Client: The most distinctive residue of this site looks to be an arginine on the target, a Cupin type-2 domain-containing protein from Chloroflexota. How does the starting nanobody meet it? The target, perhaps one domain of a longer protein, reads: METMVYPGWRELVTFSTEGPQPQGLLDAEGLKVVVAGLLPGQSIPPHPESLGIFHILEGKGWMTVAGERLAIEAGATVIVPGGVARGLEAQTQLAFMATRVAA
The starting nanobody reads: QVQLAETGGGLVQPGGARTLSCAASESLFNVSIVGWYRQAPGKPRELVAEITWDGWEKYGDSLKGRFTISRDNAANTVNLQMNNLAPEDTALYYCNAVLWIRGEDYHYWGQGTQVTVSS

This is the structural model for those sequences.
């Protein structure tokens, strides 16, 4: 694996009326990094997934983690253990980076 | 409610390739886990491949490498590329979308598209 440098997230994130359009930054065995955006009112319904690390880059909204609705905003980092259901809900335009790690 | 349409089935020669496509008109498709399953006559339905909203892939046993799932959220489609097909790949292939609602997975199924590999 070689060093990779990406432009700033604003050039990578796409906002779409069709929902999230994730842009992959890394797709390796057991590790995936994407950036994605949600328009106001869009959501990703909760579902159990592998360990997830979420960095909120812009906006405000909520993450639902294990059934609890947690307020989030730009600057927040949320770490969700594997097997724990998590989802996102945008109050404003919301941009985030998500890292997924296999168990 | 998610309605799914499969295309791309048909008759193919052994060793051939085929791409199946699953499409939906609803935006929930782009945030669901989408998968392909298959069922041959007299056999249980089995997972072929599935892909999450952010592109995490899983494959049925021994299918990785020959079969590749991909997702295009701009087009609201999920595709299954099948290579090096053999008669044992003959089956009805179903698209499936999964949403987790109140602690349970809810599955939405298409009608299926037949892939037949001549012997």
């Amino acid at each position: 694996m070689e060093t990779m440098v990406y432009p700033g997230w604003r050039e990578l994130v796409t906002f779409s009326t069709e929902g999230p359009q994730p842009q992959g930054l890394l797709d390796a065995e057991g590790l995936k990094v994407v950036v994605a955006g949600l328009l106001p009112g869009q959501s990703i319904p909760p579902h159990p997934e592998s360990l997830g690390i979420f960095h909120i880059l812009e906006g405000k909204g909520w993450m639902t983690v294990a059934g609890e609705r947690l307020a989030i905003e730009a600057g927040a980092t949320v770490i969700v253990p594997g097997g724990v259901a998590r989802g996102l809900e945008a109050q404003t335009q919301l941009a985030f980076m998500a890292t997924r790690v296999a168990a | 409610q998610v309605q799914l349409a499969e295309t791309g089935g048909g008759l193919v020669q052994p060793g051939g390739a085929r791409t199946l496509s699953c499409a939906a008109s609803e935006s929930l498709f782009n945030v669901s886990i989408v998968g392909w399953y298959r069922q041959a006559p007299g056999k249980p339905r089995e997972l072929v491949a599935e892909i999450t909203w952010d592109g995490w892939e899983k494959y049925g046993d021994s299918l990785k490498g020959r079969f590749t799932i991909s997702r295009d959220n701009a087009a609201n489609t999920v595709n299954l590329q099948m290579n090096n097909l053999a008669p044992e790949d003959t089956a009805l292939y179903y698209c499936n979308a999964v949403l987790w609602i109140r602690g349970e997975d809810y599955h939405y199924w298409g009608q299926g598209t037949q892939v037949t590999v001549s012997s």

Consultant: With an acid and an aromatic ring. Counting straight along each chain, not by an antibody numbering scheme, the arginine is the target's R100. The binder's D54 forms a salt bridge with it, and the binder's W56 packs on it and on target G30, L31, K32 and A102. Both belong to CDR2, as does W53, which packs on target P22, A36, I44 and F96. From CDR1, N30 hydrogen-bonds to the backbone of target E18, V31 packs on P20, I44 and P45, and I33 packs on H47. From CDR3, W100 packs on target P46, H47, P48 and A85, while D105 hydrogen-bonds to H47. In the framework, N73 and A74 hydrogen-bond to target P20 and Q21. Everything here about structure or binding is presumably a reasonable guess from a structure prediction model; none of it is measured.

Client: Round one joins a CDR2 and a CDR3 substitution, D54G/D105G. Is the variant's binding stronger or weaker?

Consultant: Weaker, by a large predicted margin, so the parent sequence stays. D54 gives up its salt bridge with target R100 and D105 its hydrogen bond to target H47. Glycine has no side chain to replace either, which probably hurts, though the pair can't be separated. The model settles on no reliable pose for the variant.

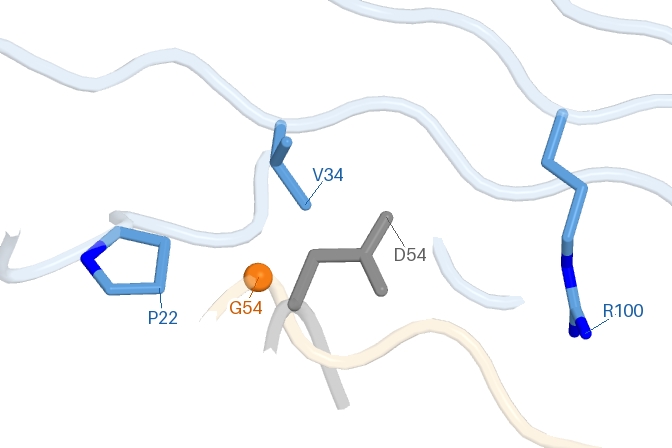
D54G beside target P22, V34 and R100, with the old side chain gray, the new one orange and the target blue. Throughout, dashed lines are the polar contacts of just the one model drawn; a bond that most other predictions lack is treated as absent in the text.

Client: Next is V31I/W53V, in CDR1 and CDR2. Is binding gained or reduced?

Consultant: Reduced, and the predicted drop is large; the parent sequence is kept. V31 packs on target P20, I44 and P45, and isoleucine is a close relative of valine. W53 packs on target P22, A36, I44 and F96, and valine is far smaller. The lost bulk at 53 may matter more, but the round doesn't isolate it, and the new contacts can't be read with confidence.

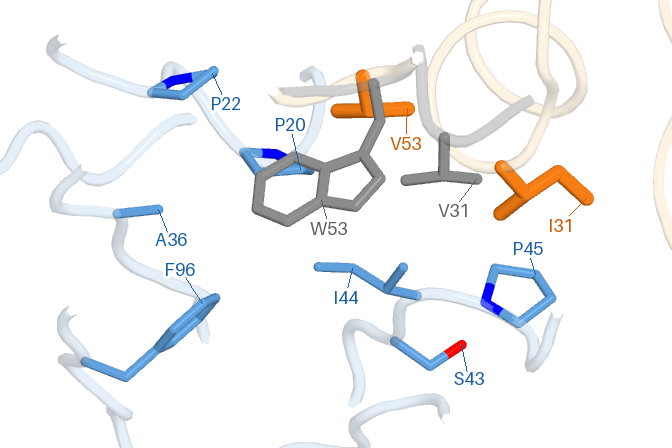
W53V and V31I, laid onto the earlier design's pose, with target P20, P22, A36, S43, I44, P45 and F96.

Client: Then I33N/W100V, in CDR1 and CDR3. Is binding to the target preserved?

Consultant: No, it is predicted to be much reduced, and the parent sequence stands. I33 packs on target H47, and W100 covers P46, H47, P48 and A85. Valine is much smaller than tryptophan, so it probably leaves part of that nonpolar patch uncovered. Asparagine also brings polarity to position 33, and the model offers no trustworthy pose to apportion the blame.

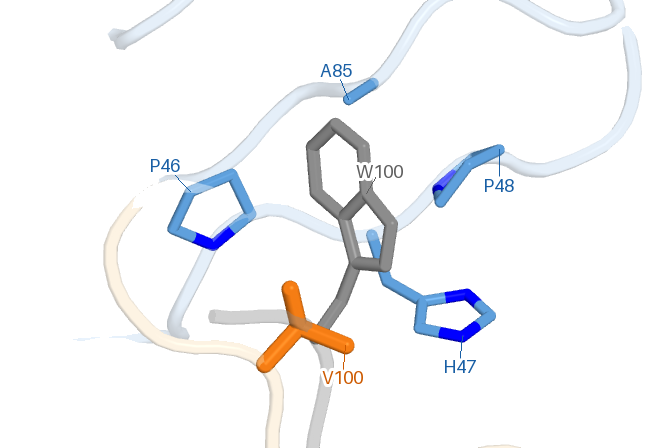
W100V, laid onto the earlier design's pose, with target P46, H47, P48 and A85.

Client: Should the T52K/W56S variant, with both substitutions in CDR2, be considered a downgrade from the parent sequence?

Consultant: Yes, a steep one by prediction, so nothing carries forward. T52 makes only slight contact with target E49 and R100. W56 does much more, packing on target G30, L31, K32, R100 and A102. Serine is small and polar, and likely can't replace that broad aromatic surface. What the new lysine does is unclear without a dependable pose.

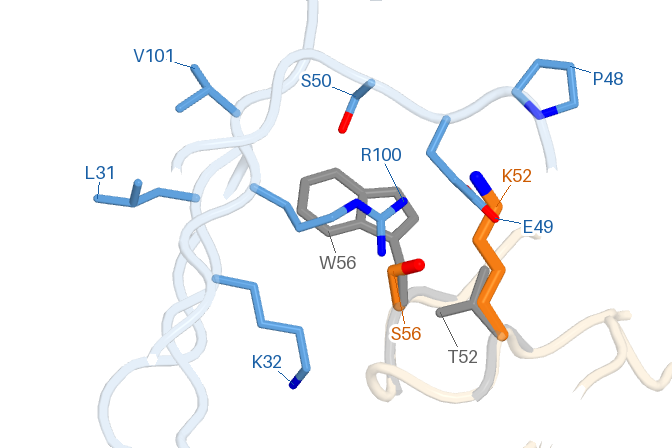
W56S and T52K, laid onto the earlier design's pose, with target L31, K32, P48, E49, S50, R100 and V101.

Client: Suppose the parent sequence acquires W53F/D54Y, two neighbours in CDR2. Which direction would binding move?

Consultant: Downward, most likely, and far. The parent sequence is unchanged. Phenylalanine keeps an aromatic ring at 53 but is smaller than the tryptophan that packs on target P22, A36, I44 and F96. Tyrosine lacks the negative charge that D54 offers target R100. Either change could contribute, and the interface is not predicted confidently.

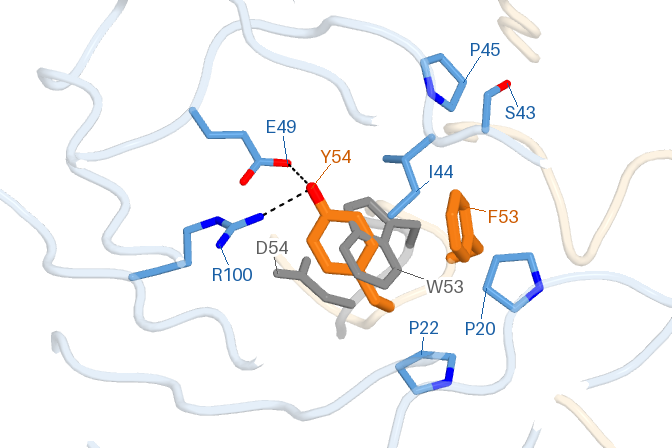
W53F and D54Y with target P20, P22, S43, I44, P45, E49 and R100.

Client: Would I33L/D54P, in CDR1 and CDR2, be a gain or a loss for binding to the target?

Consultant: A loss, and a large one as modelled; the parent sequence remains. Leucine is as nonpolar as the isoleucine that packs on target H47, so that swap is mild in character. Proline, by contrast, has no charge to pair with target R100, which is the likelier problem. That remains an inference, since the two arrive together and the pose is uncertain.

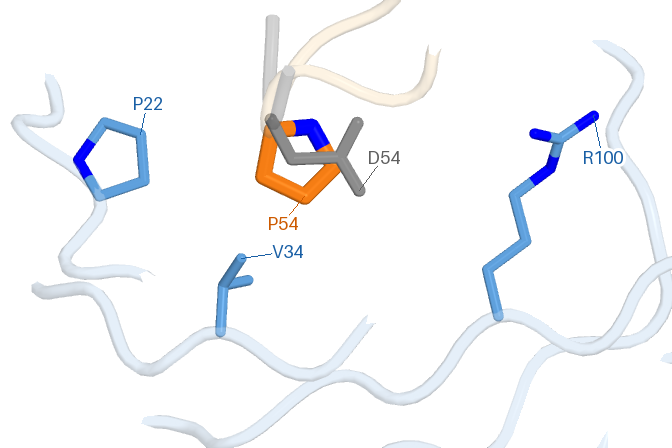
D54P with target P22, V34 and R100.

Client: Round seven is S27R/D54K, again CDR1 with CDR2. Stronger or weaker?

Consultant: Weaker, with a large predicted fall, and the parent sequence holds. S27 only grazes target E18. D54 is the larger concern: lysine puts a positive charge where an acid pairs with the positive R100 of the target, so attraction probably becomes repulsion. No firm pose shows whether R27 finds E18 in compensation.

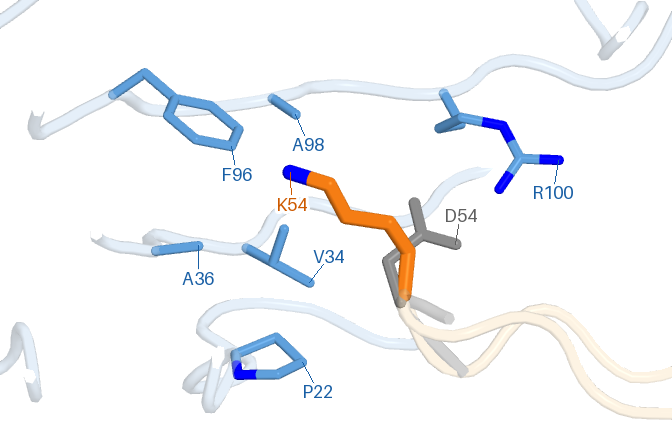
D54K, laid onto the earlier design's pose, with target P22, V34, A36, F96, A98 and R100.

Client: Now S27L/S32N, both in CDR1. Is binding gained or reduced?

Consultant: Gained, by prediction, and S27L/S32N becomes the parent sequence. The visible changes are small. L27 touches target E18 as lightly as S27 did, and N32 makes slight contact with target P45, where S32 had no steady contact at all. Those contacts don't explain the improvement, and neither substitution can claim it alone.

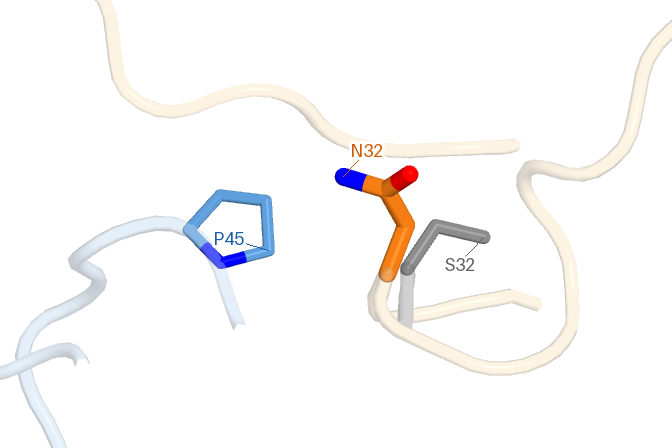
S32N with target P45.

Client: On that new parent sequence comes L27K/W100H, in CDR1 and CDR3. Is binding preserved?

Consultant: No, it is predicted to be reduced, and the parent sequence stays. K27 does gain a salt bridge with target E18. Yet H100 packs only on target P46 and H47, missing the P48 and A85 that W100 also covers, and D105 loses its hydrogen bond to H47. Histidine's smaller ring may cost more than the new charge pair returns.

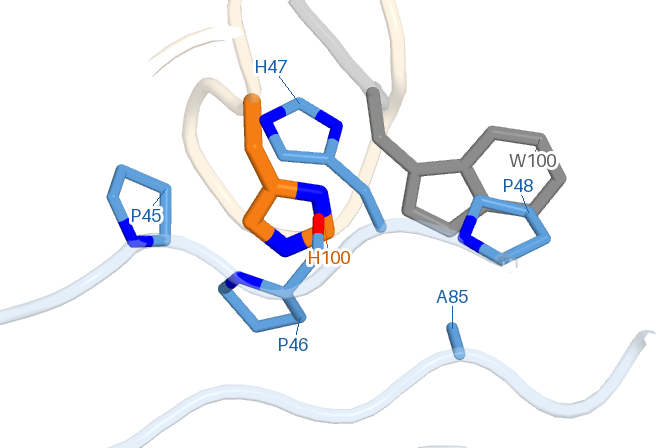
W100H with target P45, P46, H47, P48 and A85.

Client: Should N30L/D105E, in CDR1 and CDR3, be considered a downgrade?

Consultant: Yes, a severe one in the predictions, so it is set aside. N30's side chain hydrogen-bonds to the backbone of target E18, which leucine's nonpolar side chain can't do. D105 hydrogen-bonds to target H47; glutamate keeps the negative charge but is longer. The lost bond at 30 is a plausible cause, but with no confident placement, E105 may be equally at fault.

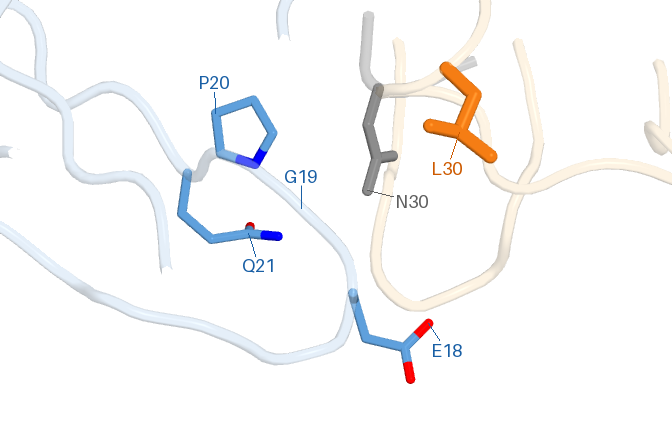
N30L, laid onto the earlier design's pose, with target E18, G19, P20 and Q21.

Client: If the parent sequence acquires L27F/N30F, both in CDR1, which way would binding move?

Consultant: Downward, most likely, and the parent sequence is retained. F27 touches target E18 as lightly as L27 did. F30 loses the hydrogen bond to the backbone of E18 and merely brushes target P45. The binder's T52 picks up a hydrogen bond to target R100, but that doesn't rescue the prediction. A nonpolar side chain at 30 probably can't repay the lost polar contact.

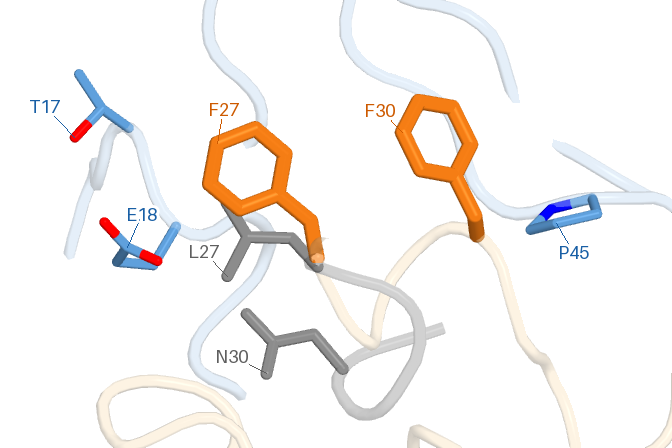
N30F and L27F, with the old binder laid onto the new pose, beside target T17, E18 and P45.

Client: Would W56I/V98A, in CDR2 and CDR3, be a gain or a loss?

Consultant: A loss, as computed, and the parent sequence stands. I56 still packs on target K32 and R100 but no longer on G30, L31 or A102. V98 had only a slight touch on target H47, and A98 has no steady contact. Isoleucine's smaller surface is the more likely cause, though the alanine isn't ruled out.

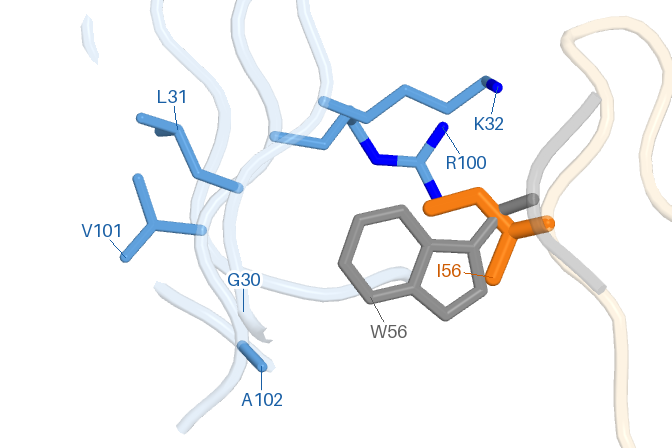
W56I with target G30, L31, K32, R100, V101 and A102.

Client: The next pair is F29S/V31L, within CDR1. Stronger or weaker?

Consultant: Stronger, by prediction, and F29S/V31L joins the parent sequence. F29 had no steady target contact. S29 hydrogen-bonds to the backbone of target E18 and packs on P20. L31, meanwhile, gives up V31's packing on target P20, I44 and P45, while framework N73 now packs on Q21. The small, polar serine probably helps by reaching E18, but the round can't prove it.

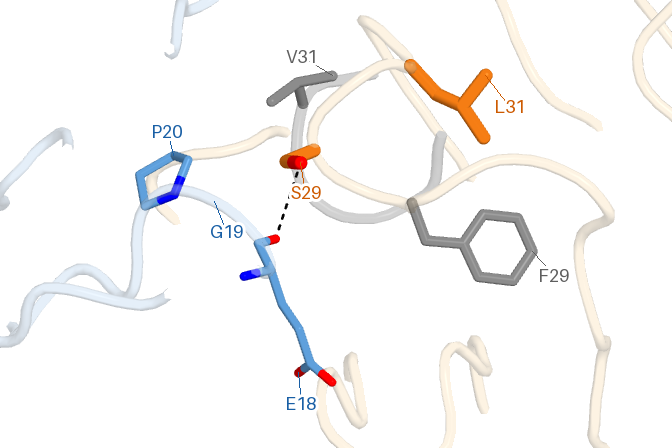
F29S and V31L, with the old binder laid onto the new pose, beside target E18, G19 and P20.

Client: Take G55Q/D105F, in CDR2 and CDR3, on this parent sequence. Is binding gained or reduced?

Consultant: Reduced, and heavily, in the model's estimate; the parent sequence stays. Q55 touches target K32 as faintly as G55 did. F105 packs on target I44, P45 and P46 but loses D105's hydrogen bond to H47. N32 also loses a hydrogen bond to the backbone of P46, and N73 its packing on Q21. W53 gains packing on P20 and A36, so extra nonpolar contact apparently doesn't make up for the lost polar ones.

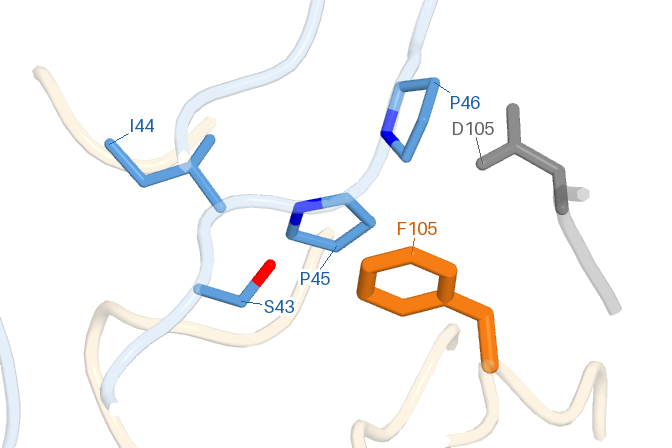
D105F, with the old binder laid onto the new pose, beside target S43, I44, P45 and P46.

Client: Back in CDR2, is binding to the target preserved with W53Y/D54L?

Consultant: No, it is much reduced by prediction, and the parent sequence is kept. W53 now packs on target P22, V34, I44, F96 and A98, and tyrosine is a smaller, more polar ring. Leucine has no charge for target R100. Both losses plausibly count, but the variant's own contacts are too uncertain to weigh them.

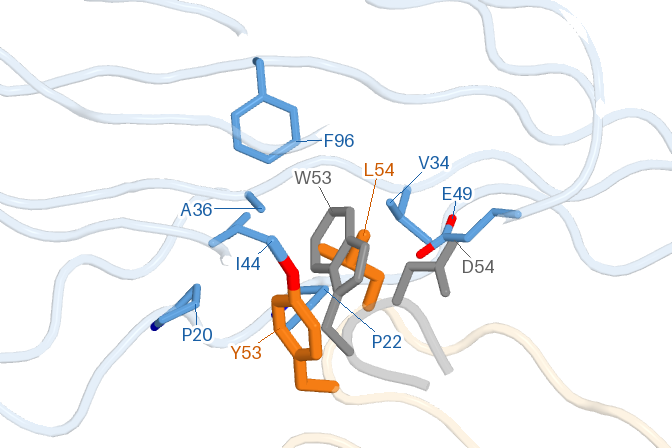
W53Y and D54L with target P20, P22, V34, A36, I44, E49 and F96.

Client: Should S29G/D105Y, in CDR1 and CDR3, be considered a downgrade?

Consultant: Yes, a large one as predicted, so S29 and D105 remain. G29 loses the hydrogen bond to the backbone of target E18 and only skims P20, S43 and P45. Y105 packs on target H47 but no longer hydrogen-bonds to it. W53 also loses V34 and A98, and W56 loses L31. Missing polar contacts probably contribute, from either substitution or both.

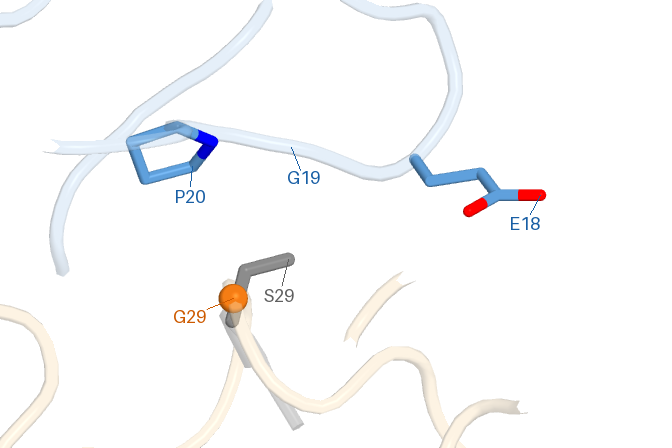
S29G with target E18, G19 and P20.

Client: If the parent sequence acquires N32W/W53F, in CDR1 and CDR2, where does binding go?

Consultant: Downward, most likely, by a wide margin; the parent sequence holds. N32 now hydrogen-bonds to the backbone of target P45 and P46 and packs on H47. Tryptophan is far bulkier there, while phenylalanine is smaller than the tryptophan it replaces at 53. Size may be wrong at both positions, but no well-defined pose confirms it.

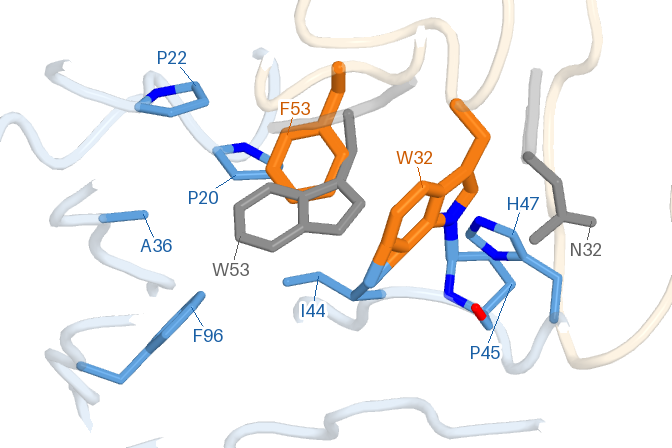
W53F and N32W with target P20, P22, A36, I44, P45, H47 and F96.

Client: Would N30R/G55L, in CDR1 and CDR2, be a gain or a loss?

Consultant: A gain, by prediction, and N30R/G55L enters the parent sequence. N30 had already been reduced to a light touch on target P45, and R30 does no more. L55 packs on target P22, and its backbone hydrogen-bonds to K32, where G55 barely reached K32. There are costs: S29 loses its bond to E18, W53 its packing on P22, and D54 its packing on V34. Leucine's nonpolar surface against P22 probably helps, though R30's share is unknown.

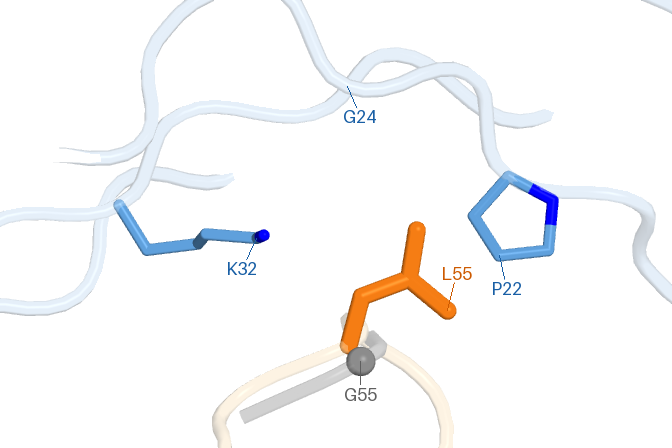
G55L with target P22, G24 and K32.

Client: And N32V/W100I, in CDR1 and CDR3: stronger or weaker?

Consultant: Weaker, with a large predicted drop, so the parent sequence stays. V32 packs on target P45 and H47 but loses N32's hydrogen bonds to the backbone of P45 and P46. I100 packs on P45 and H47, giving up P46, P48 and A85. D105 loses its bond to H47, and W53 its packing on V34 and A98. S29 regains the E18 bond and packs on G19, without rescuing the result. Isoleucine is probably too small to replace the tryptophan, and valine can't supply the polar contacts.

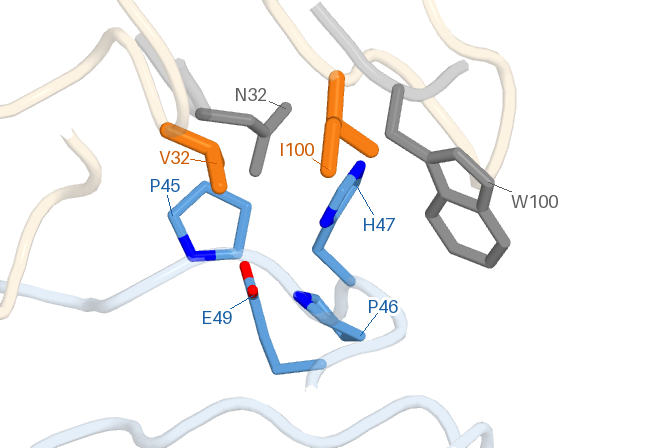
W100I and N32V, with the old binder laid onto the new pose, beside target P45, P46, H47 and E49.

Client: Which design is best overall, then, and how far has it come?

Consultant: The one carrying S27L, F29S, N30R, V31L, S32N and G55L. It is predicted to bind far better than the starting nanobody, with a confidently modelled interface, though whether it really binds is unknown. Its sequence reads: QVQLAETGGGLVQPGGARTLSCAASELLSRLNIVGWYRQAPGKPRELVAEITWDLWEKYGDSLKGRFTISRDNAANTVNLQMNNLAPEDTALYYCNAVLWIRGEDYHYWGQGTQVTVSS

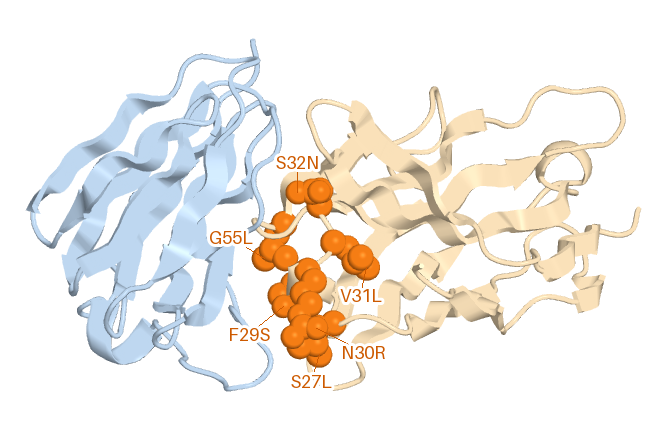
The whole final complex, target pale blue and binder pale orange, with side chains that differ from the start as orange spheres.

Client: What does this target want from a binder?

Consultant: The predictions favor large aromatics at three positions. W53 packs on target V34, I44, F96 and A98; W56 on G30, L31, K32, R100 and A102; W100 on P46, H47, P48 and A85. Every replacement tried at these positions was smaller, and every one fared worse, even those that kept a ring, though always alongside another substitution.

They also favor an acid at 54 for the salt bridge with target R100. Glycine, proline, leucine, tyrosine and lysine all came with large losses, again never alone. Aspartate at 105, bonded to target H47, looks similarly demanding: glycine, phenylalanine, tyrosine and even the equally charged glutamate all sat in much weaker variants.

In CDR1, a modest polar side chain seems to suit 32, where asparagine bonds to the backbone of target P45 and P46; valine and tryptophan both accompanied large losses. Serine at 29 also looks favorable, packing on target P20. I33 is best left alone, since both pairs that changed it did badly, for reasons not isolated. Position 30 depends on context: losing its bond to E18 coincided with losses, yet arginine was tolerated once that bond was already gone.

At 55, leucine's packing on target P22 is promising but unproven by itself. What to avoid, on this evidence, is trimming the tryptophans, removing the acid facing R100, or trading the polar contacts at H47 and the P45–P46 backbone for more grease.